User: The target is a LexA repressor DNA-binding domain-containing protein from Enterobacteriaceae: MLLQNLTPRQQEVYDLLLFYIRQHGYPPTMKELAGLIGVRSVNAVAEHLKALERKGLINQVRGAARGITIVGNKEPVLAVQLLNALLNHEPGARARAEEFVRLYEGGQ
The starting binder is a nanobody: QVQLVQSGGGLVQAGGSLRLSCAASVRNITIILSGWYRQAPGKQRELVADIYRNGMIQYADSGKGRFTISRDNAKNTVYLQMNRLKPEDTAVYYCHAIIKLRYYTEAWGQGTQVTVSS

Predicted complex (target, then binder):
């Protein structure tokens, strides 16, 4: 799926984040993630997370205990909402969907 | 497919002790998280205790100080020692693991009834 040049360890962390969020509905804390990958120090985890963030695969909210987000996960939820609006014949649904597609495709 | 097989439940008087066991059916696996959940009648399943791959342990408040989680990595087995049991501890207890084979996956045990009589 990903065409990014990740180290094996970075790929492991990314895959685990995807799995964990799918199972729980929220990301792990830094301490939990260190525990899951079997390291004692969150500093090692932080280095992997910085690399993933630089490559645009995750975002991190500073100061939040569960601030890791996967880039792109919100787009499928919004797309489903737009599809439901169309299927339910909501007013303005087509215009909202057209705007979403234009923005997604880079319109520029 | 990994199966988690539980043992050790049953009926016990308040103040008594029980030890739950949970063993994985396959030996060549990496367990990255294992632990215990419980579900009392009419309630949602709740965490009791987790042990992480790096050895970090978390306890829920309800059993803290009375319950001890441990593991034997050679046997792929996790244990829950429950002391000073109360009627409020009555529930079905489930072992749980996150396992890395080729992919990350989740496994649950079959559940074991723990009943604490007053």
């Amino acid at each position: 799926m990903l065409l990014q040049n990740l180290t094996p360890r970075q790929q492991e962390v990314y895959d685990l984040l995807l799995f964990y969020i799918r199972q729980h509905g929220y990301p792990p804390t830094m301490k939990e993630l260190a525990g899951l990958i079997g390291v004692r120090s969150v500093n090692a985890v932080a280095e992997h997370l910085k690399a993933l963030e630089r490559k645009g695969l995750i975002n991190q909210v500073r100061g939040a205990a569960r601030g890791i987000t996967i880039v792109g996960n919100k787009e499928p939820v919004l797309a489903v909402q737009l599809l439901n609006a169309l299927l339910n014949h909501e007013p303005g649904a087509r215009a909202r969907a057209e705007e979403f597609v234009r923005l997604y495709e880079g319109g520029q | 497919q990994v199966q988690l097989v539980q043992s050790g439940g049953g009926l016990v008087q308040a103040g008594g002790s029980l030890r739950l066991s949970c063993a994985a059916s396959v030996r060549n696996i990496t367990i990255i998280l294992s632990g215990w959940y419980r579900q009392a009648p009419g309630k949602q399943r709740e965490l009791v205790a987790d042990i992480y791959r790096n050895g970090m342990i978390q306890y829920a408040d309800s059993g803290k100080g009375r319950f001890t989680i441990s593991r034997d990595n050679a046997k792929n087995t996790v244990y829950l020692q429950m002391n000073r049991l109360k009627p409020e501890d009555t529930a079905v207890y489930y072992c749980h693991a996150i396992i890395k084979l080729r992919y990350y996956t989740e496994a649950w045990g079959q559940g074991t009834q723990v009943t604490v009589s007053s």
Where do they meet?

Advisor: The binder's CDR2 lies against target residues K31 to V39, where a helix ends in a loop. CDR3 meets a helical face bearing the target's E12, D15, L16 and F19, and CDR1 touches its L16 and L36. Both chains are numbered sequentially, without antibody numbering. All structures and binding outcomes here are computed predictions, not measurements.

User: Each step alters the template, the best binder so far. Binder N54 touches target G35, G38 and V39, hydrogen-bonding to the backbones of G35 and V39. What does N54F do?

Advisor: Predicted affinity is far lower, and no reliable binding geometry emerges. The bulky ring probably cannot replace a small polar group beside the target's backbone.

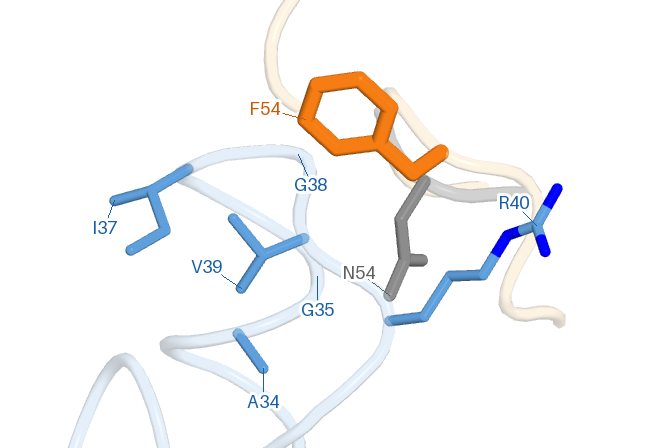
N54F overlaid on the earlier pose near target G35, G38 and V39, with the old side chain gray, the new one orange and target residues blue. The close-ups each come from a single predicted structure, whose polar contacts are dashed; some don't hold up in repeat predictions, and the text doesn't count them.

User: Binder Y52 rests on target E32, G35 and L36. What about Y52F?

Advisor: Predicted affinity is about the same, so the template stays. Phenylalanine keeps those contacts, suggesting the hydroxyl adds little here.

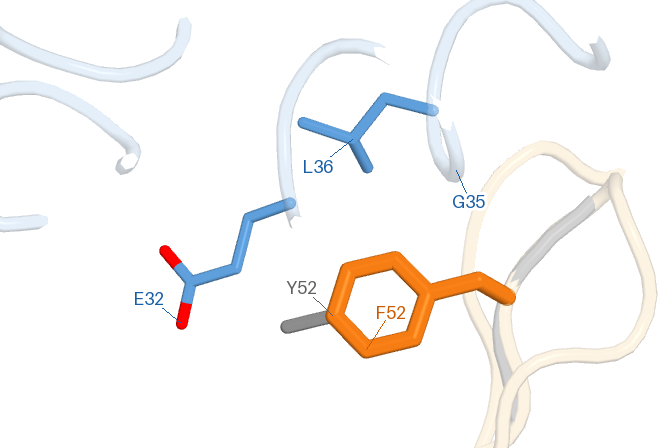
Y52F beside target E32, G35 and L36.

User: And N54V, at the asparagine bonded to target G35 and V39?

Advisor: This is expected to be a much weaker binder, with no dependable pose. Valine is small but, like phenylalanine, lacks the amide that bonds to V39, which may explain both results.

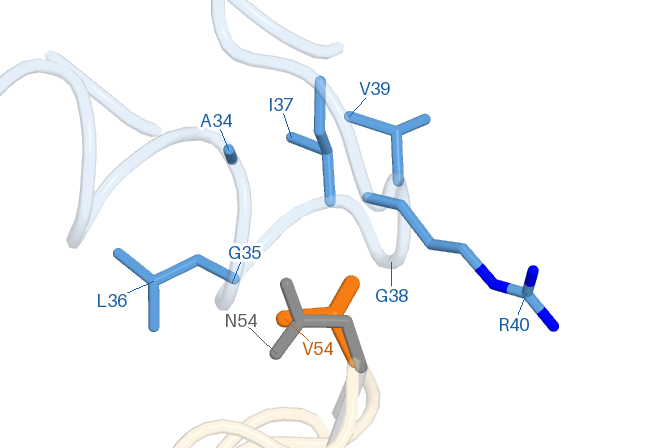
N54V overlaid on the earlier pose near target G35, G38 and V39.

User: In CDR3, I98 touches target F19. What follows from I98V?

Advisor: Predicted affinity increases, and this becomes the template. Valine still meets F19, and binder K100 now reaches target E12. The loop may settle differently, though the contacts do not clearly explain the gain.

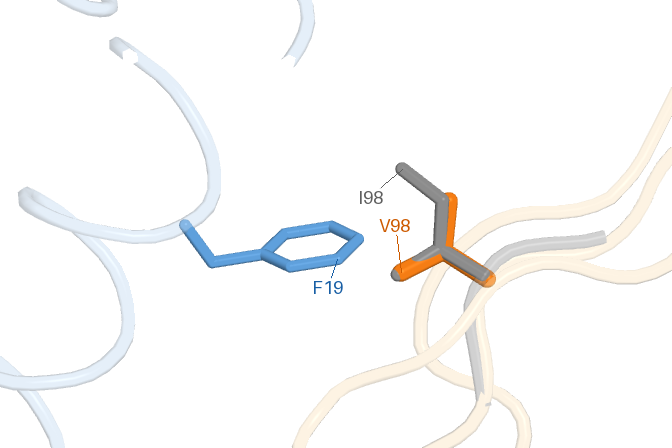
I98V beside target F19.

User: Y52N replaces the ring lying on target E32, G35 and L36. How does it fare?

Advisor: Predicted affinity decreases sharply, and the binder's placement becomes uncertain. A short polar side chain probably cannot cover the surface exposed around glycine 35.

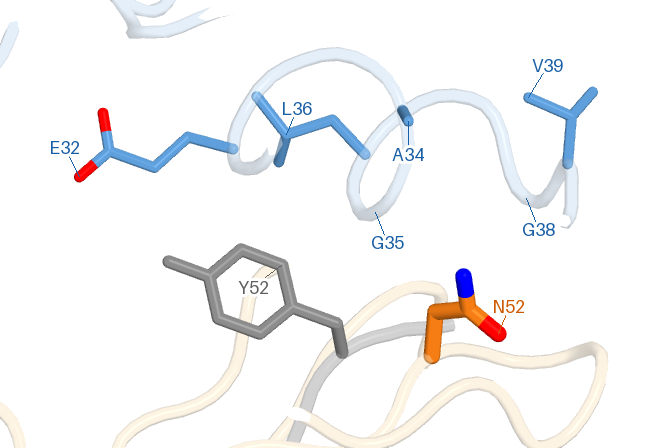
Y52N near target E32, G35 and L36.

User: In CDR1, I32 contacts target L36. What about I32W?

Advisor: Predicted affinity is essentially unchanged, and isoleucine stays. Tryptophan touches L16 and L36 and hydrogen-bonds to E12, but binder K100 and Y104 lose their interactions with E12. Gains and losses may cancel.

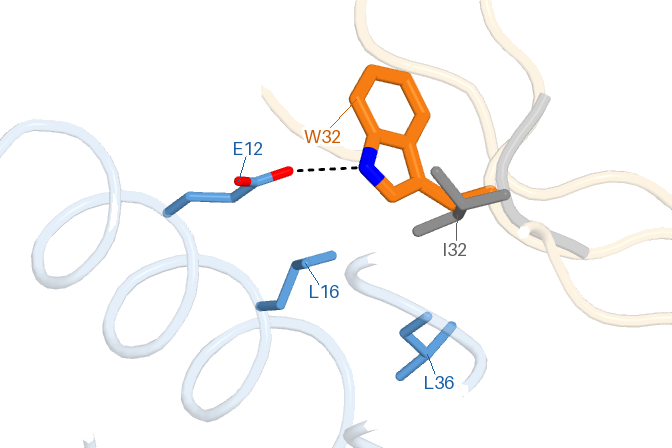
I32W beside target E12, L16 and L36.

User: Next come M56G and Y104W. M56 touches target K31, while Y104 covers target D15, L16 and F19 and bonds to the E12 backbone.

Advisor: The pair is expected to bind much more weakly. Glycine makes no lasting contact, and binder K100 leaves E12, while tryptophan retains the tyrosine's interactions. Losing methionine's packing is a plausible cause, but neither substitution is isolated.

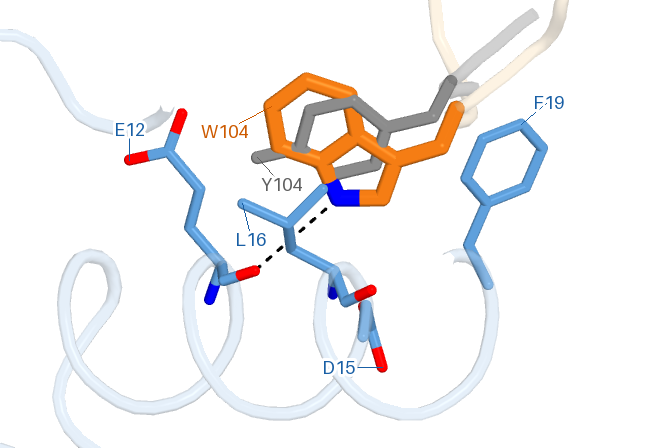
Y104W beside target E12, D15, L16 and F19.

User: What about V98Y with Y104F? The valine touches target F19, and the tyrosine spans E12 to F19.

Advisor: Predicted affinity is higher, and both enter the template. Y98 reaches target F19, Q23 and H24, hydrogen-bonding to H24. F104 lies against E12, D15, L16 and F19 without the backbone bond, and binder R53 and K100 lose their hold on E12. Wider coverage of the helix may outweigh those losses.

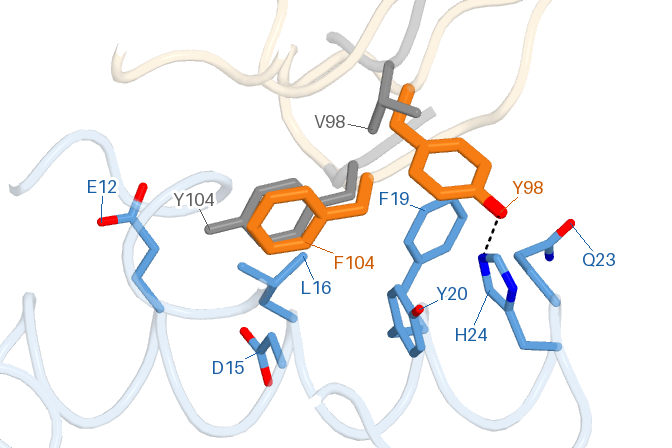
V98Y and Y104F along target E12, D15, L16, F19, Q23 and H24.

User: Now R53L, Q58K and E106S. R53 bonds backbone to backbone with target G35 and touches L36 and G38, near the positive R9. Q58 grazes target E32, and E106 grazes F19 and Q23.

Advisor: Predicted affinity increases, making this the template. L53 keeps the bond and packing without charge repulsion from R9. K58 forms a salt bridge with E32, despite sitting near target R66, and S106 hydrogen-bonds to Q23. Binder M56 also gains E32, and K100 regains E12. Better charge matching may help, but the credit cannot be divided.

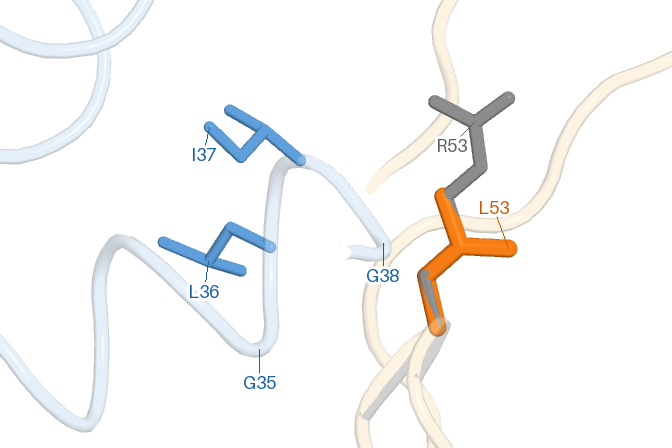
R53L beside target G35, L36 and G38.

User: What about Y98I, R102D and T105Q? Y98 engages target F19, Q23 and H24, R102 has no stable partner, and T105 skims F19.

Advisor: Predicted affinity is far lower. The binder shifts, and none of the new residues holds steady contact. Binder L47, L53 and M56 also lose target L103, L36 and E32, respectively. Removing the tyrosine may contribute, though the other substitutions could too.

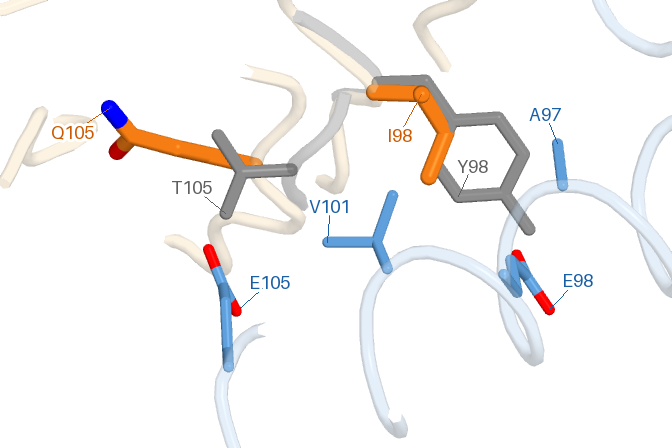
Y98I and T105Q, with the old binder overlaid on the new pose, near target A97, E98, V101 and E105.

User: And I29L, Y98I and T105E? I29 has no regular partner, Y98 spans target F19 to H24, and T105 brushes F19.

Advisor: A weaker binder is expected. L29 remains unengaged, E105 only brushes F19, and I98 retains F19 alone. Losing Q23 and H24 is the likeliest explanation.

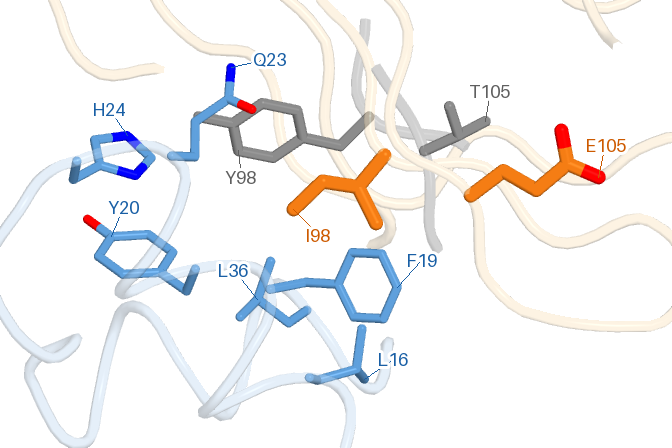
Y98I and T105E near target F19, Q23 and H24.

User: L53 lies on target L36 and G38 and bonds to G35, while Y98 bonds to H24. What do L53R and Y98I do together?

Advisor: Predicted affinity decreases. Arginine keeps leucine's contacts but puts positive charge near target R9 again, and I98 reaches only F19. Either could be costly.

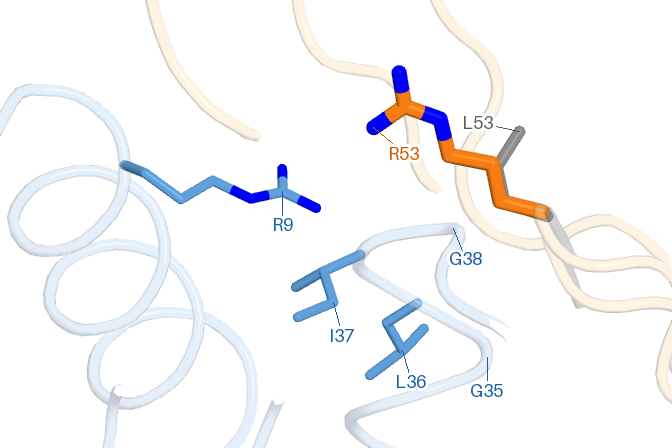
L53R near target R9, G35, L36 and G38.

User: How about Y52F with Y98I? These tyrosines cover target E32, G35 and L36, and F19, Q23 and H24, respectively.

Advisor: Predicted affinity is much lower. The binder moves, leaving F52 grazing target F19 and R22, and I98 against L16 and F19. Y52F alone was neutral in an earlier template, so it may be tolerated only when the surrounding contacts hold the pose.

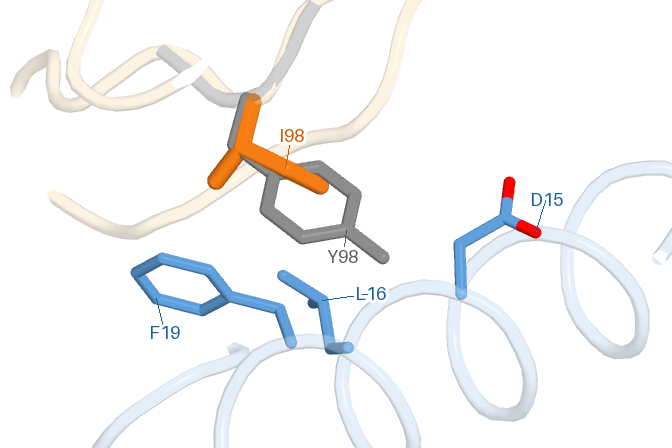
Y98I, with the old binder overlaid on the new pose, near target D15, L16 and F19.

User: Binder K58 pairs with target E32, near R66. What does K58R change?

Advisor: Predicted affinity holds about level, and lysine stays. Arginine preserves both the salt bridge and the proximity to R66, so either positive side chain seems adequate.

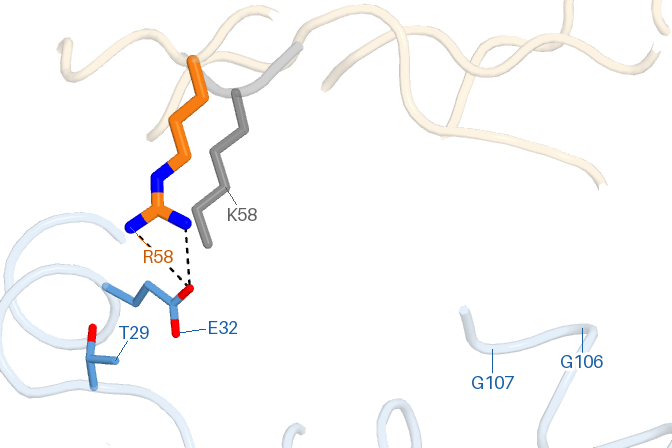
K58R near target T29, E32, G106 and G107.

User: Now Y52A, F104Y and S106R. Y52 covers target E32, G35 and L36, F104 spans E12 to F19, and S106 bonds to Q23.

Advisor: This is expected to be a weaker binder. Alanine touches only G35, whereas Y104 restores the E12 backbone bond and R106 still bonds to Q23. The missing ring at 52 is a likely cause, though it is not isolated.

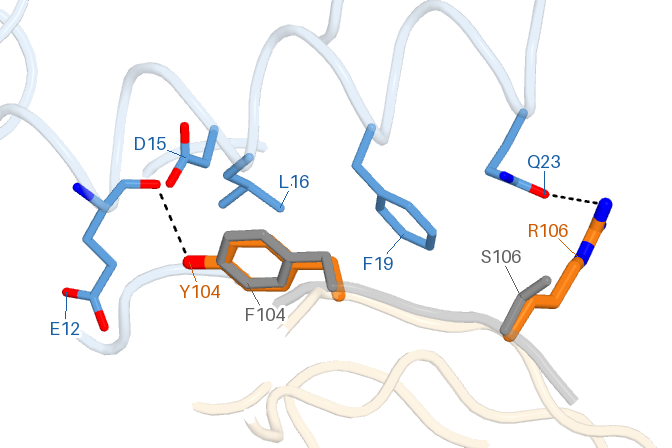
F104Y and S106R beside target E12, D15, L16, F19 and Q23.

User: What about L53W, where leucine fits against target G35, L36 and G38?

Advisor: Predicted affinity decreases greatly, and the model finds no trustworthy arrangement. Leucine and flexible arginine both fit here, so the broad, rigid indole may crowd the end of the helix.

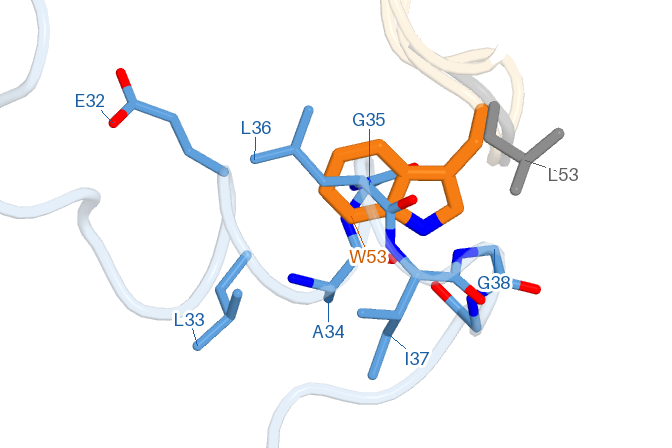
L53W overlaid on the earlier pose near target G35, L36 and G38.

User: Binder F104 lies across target E12, D15, L16 and F19. What does F104K do?

Advisor: Predicted affinity is lower. Lysine merely grazes E12, the binder shifts, and its Y98 loses both Q23 contact and the H24 bond. Despite the nearby acids, this patch seems to favor a ring, as phenylalanine, tyrosine and tryptophan all cover it.

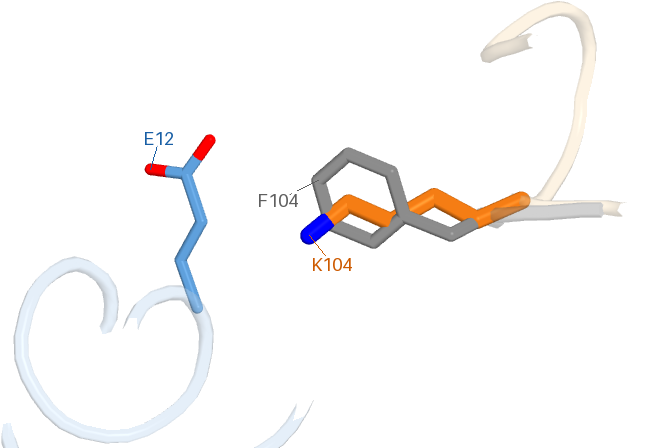
F104K near target E12, with the old binder overlaid on the new pose.

User: And Y98I alone, replacing the tyrosine on target F19, Q23 and H24?

Advisor: Predicted affinity decreases. Isoleucine retains only F19, and binder L47 and K100 lose target L103 and E12. New contacts, including binder D50 bonding to H24, apparently do not compensate. This isolates tyrosine's advantage over isoleucine, probably its reach and hydrogen bond.

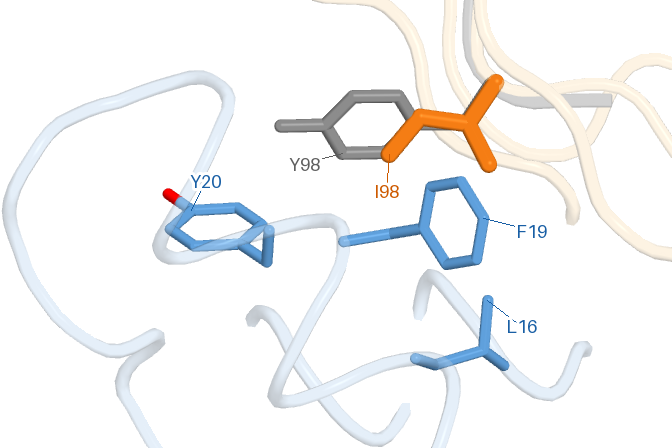
Y98I, with the old binder overlaid on the new pose, near target L16, F19 and Y20.

User: Which design comes out best?

Advisor: The template from step 9, carrying R53L, Q58K, I98Y, Y104F and E106S, is expected to be a far stronger binder than the start, and its interface is modelled with confidence.
Its sequence is: QVQLVQSGGGLVQAGGSLRLSCAASVRNITIILSGWYRQAPGKQRELVADIYLNGMIKYADSGKGRFTISRDNAKNTVYLQMNRLKPEDTAVYYCHAYIKLRYFTSAWGQGTQVTVSS

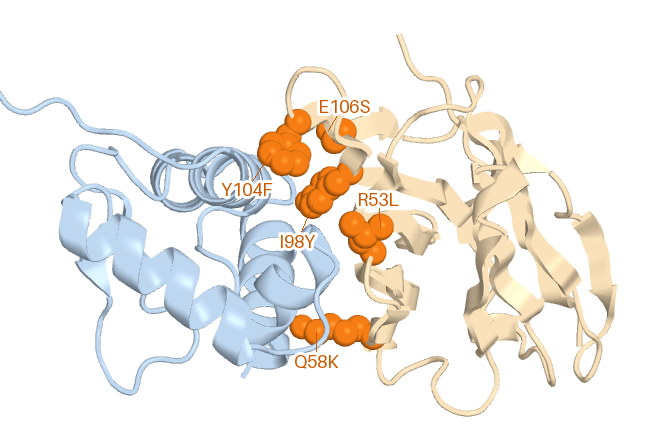
The final complex, with the target pale blue, the binder pale orange and side chains differing from the start as orange spheres.

User: What does this target want from a binder?

Advisor: The predictions favor a close CDR2 fit around target G35 to V39, with a ring at binder position 52, a moderate side chain such as leucine at 53, and asparagine at 54 bonding to the target's backbone. They also suggest keeping M56 against target K31 and E32, with lysine or arginine at 58 opposite E32.

In CDR3, they favor tyrosine at 98 reaching target F19, Q23 and H24, and a ring such as phenylalanine at 104 over L16 and F19. Binder K100 forms a salt bridge with target E12 and S106 bonds to Q23, though neither is tested alone.

They disfavor small replacements at 52, tryptophan at 53, hydrophobic replacements at 54, isoleucine at 98 and lysine at 104.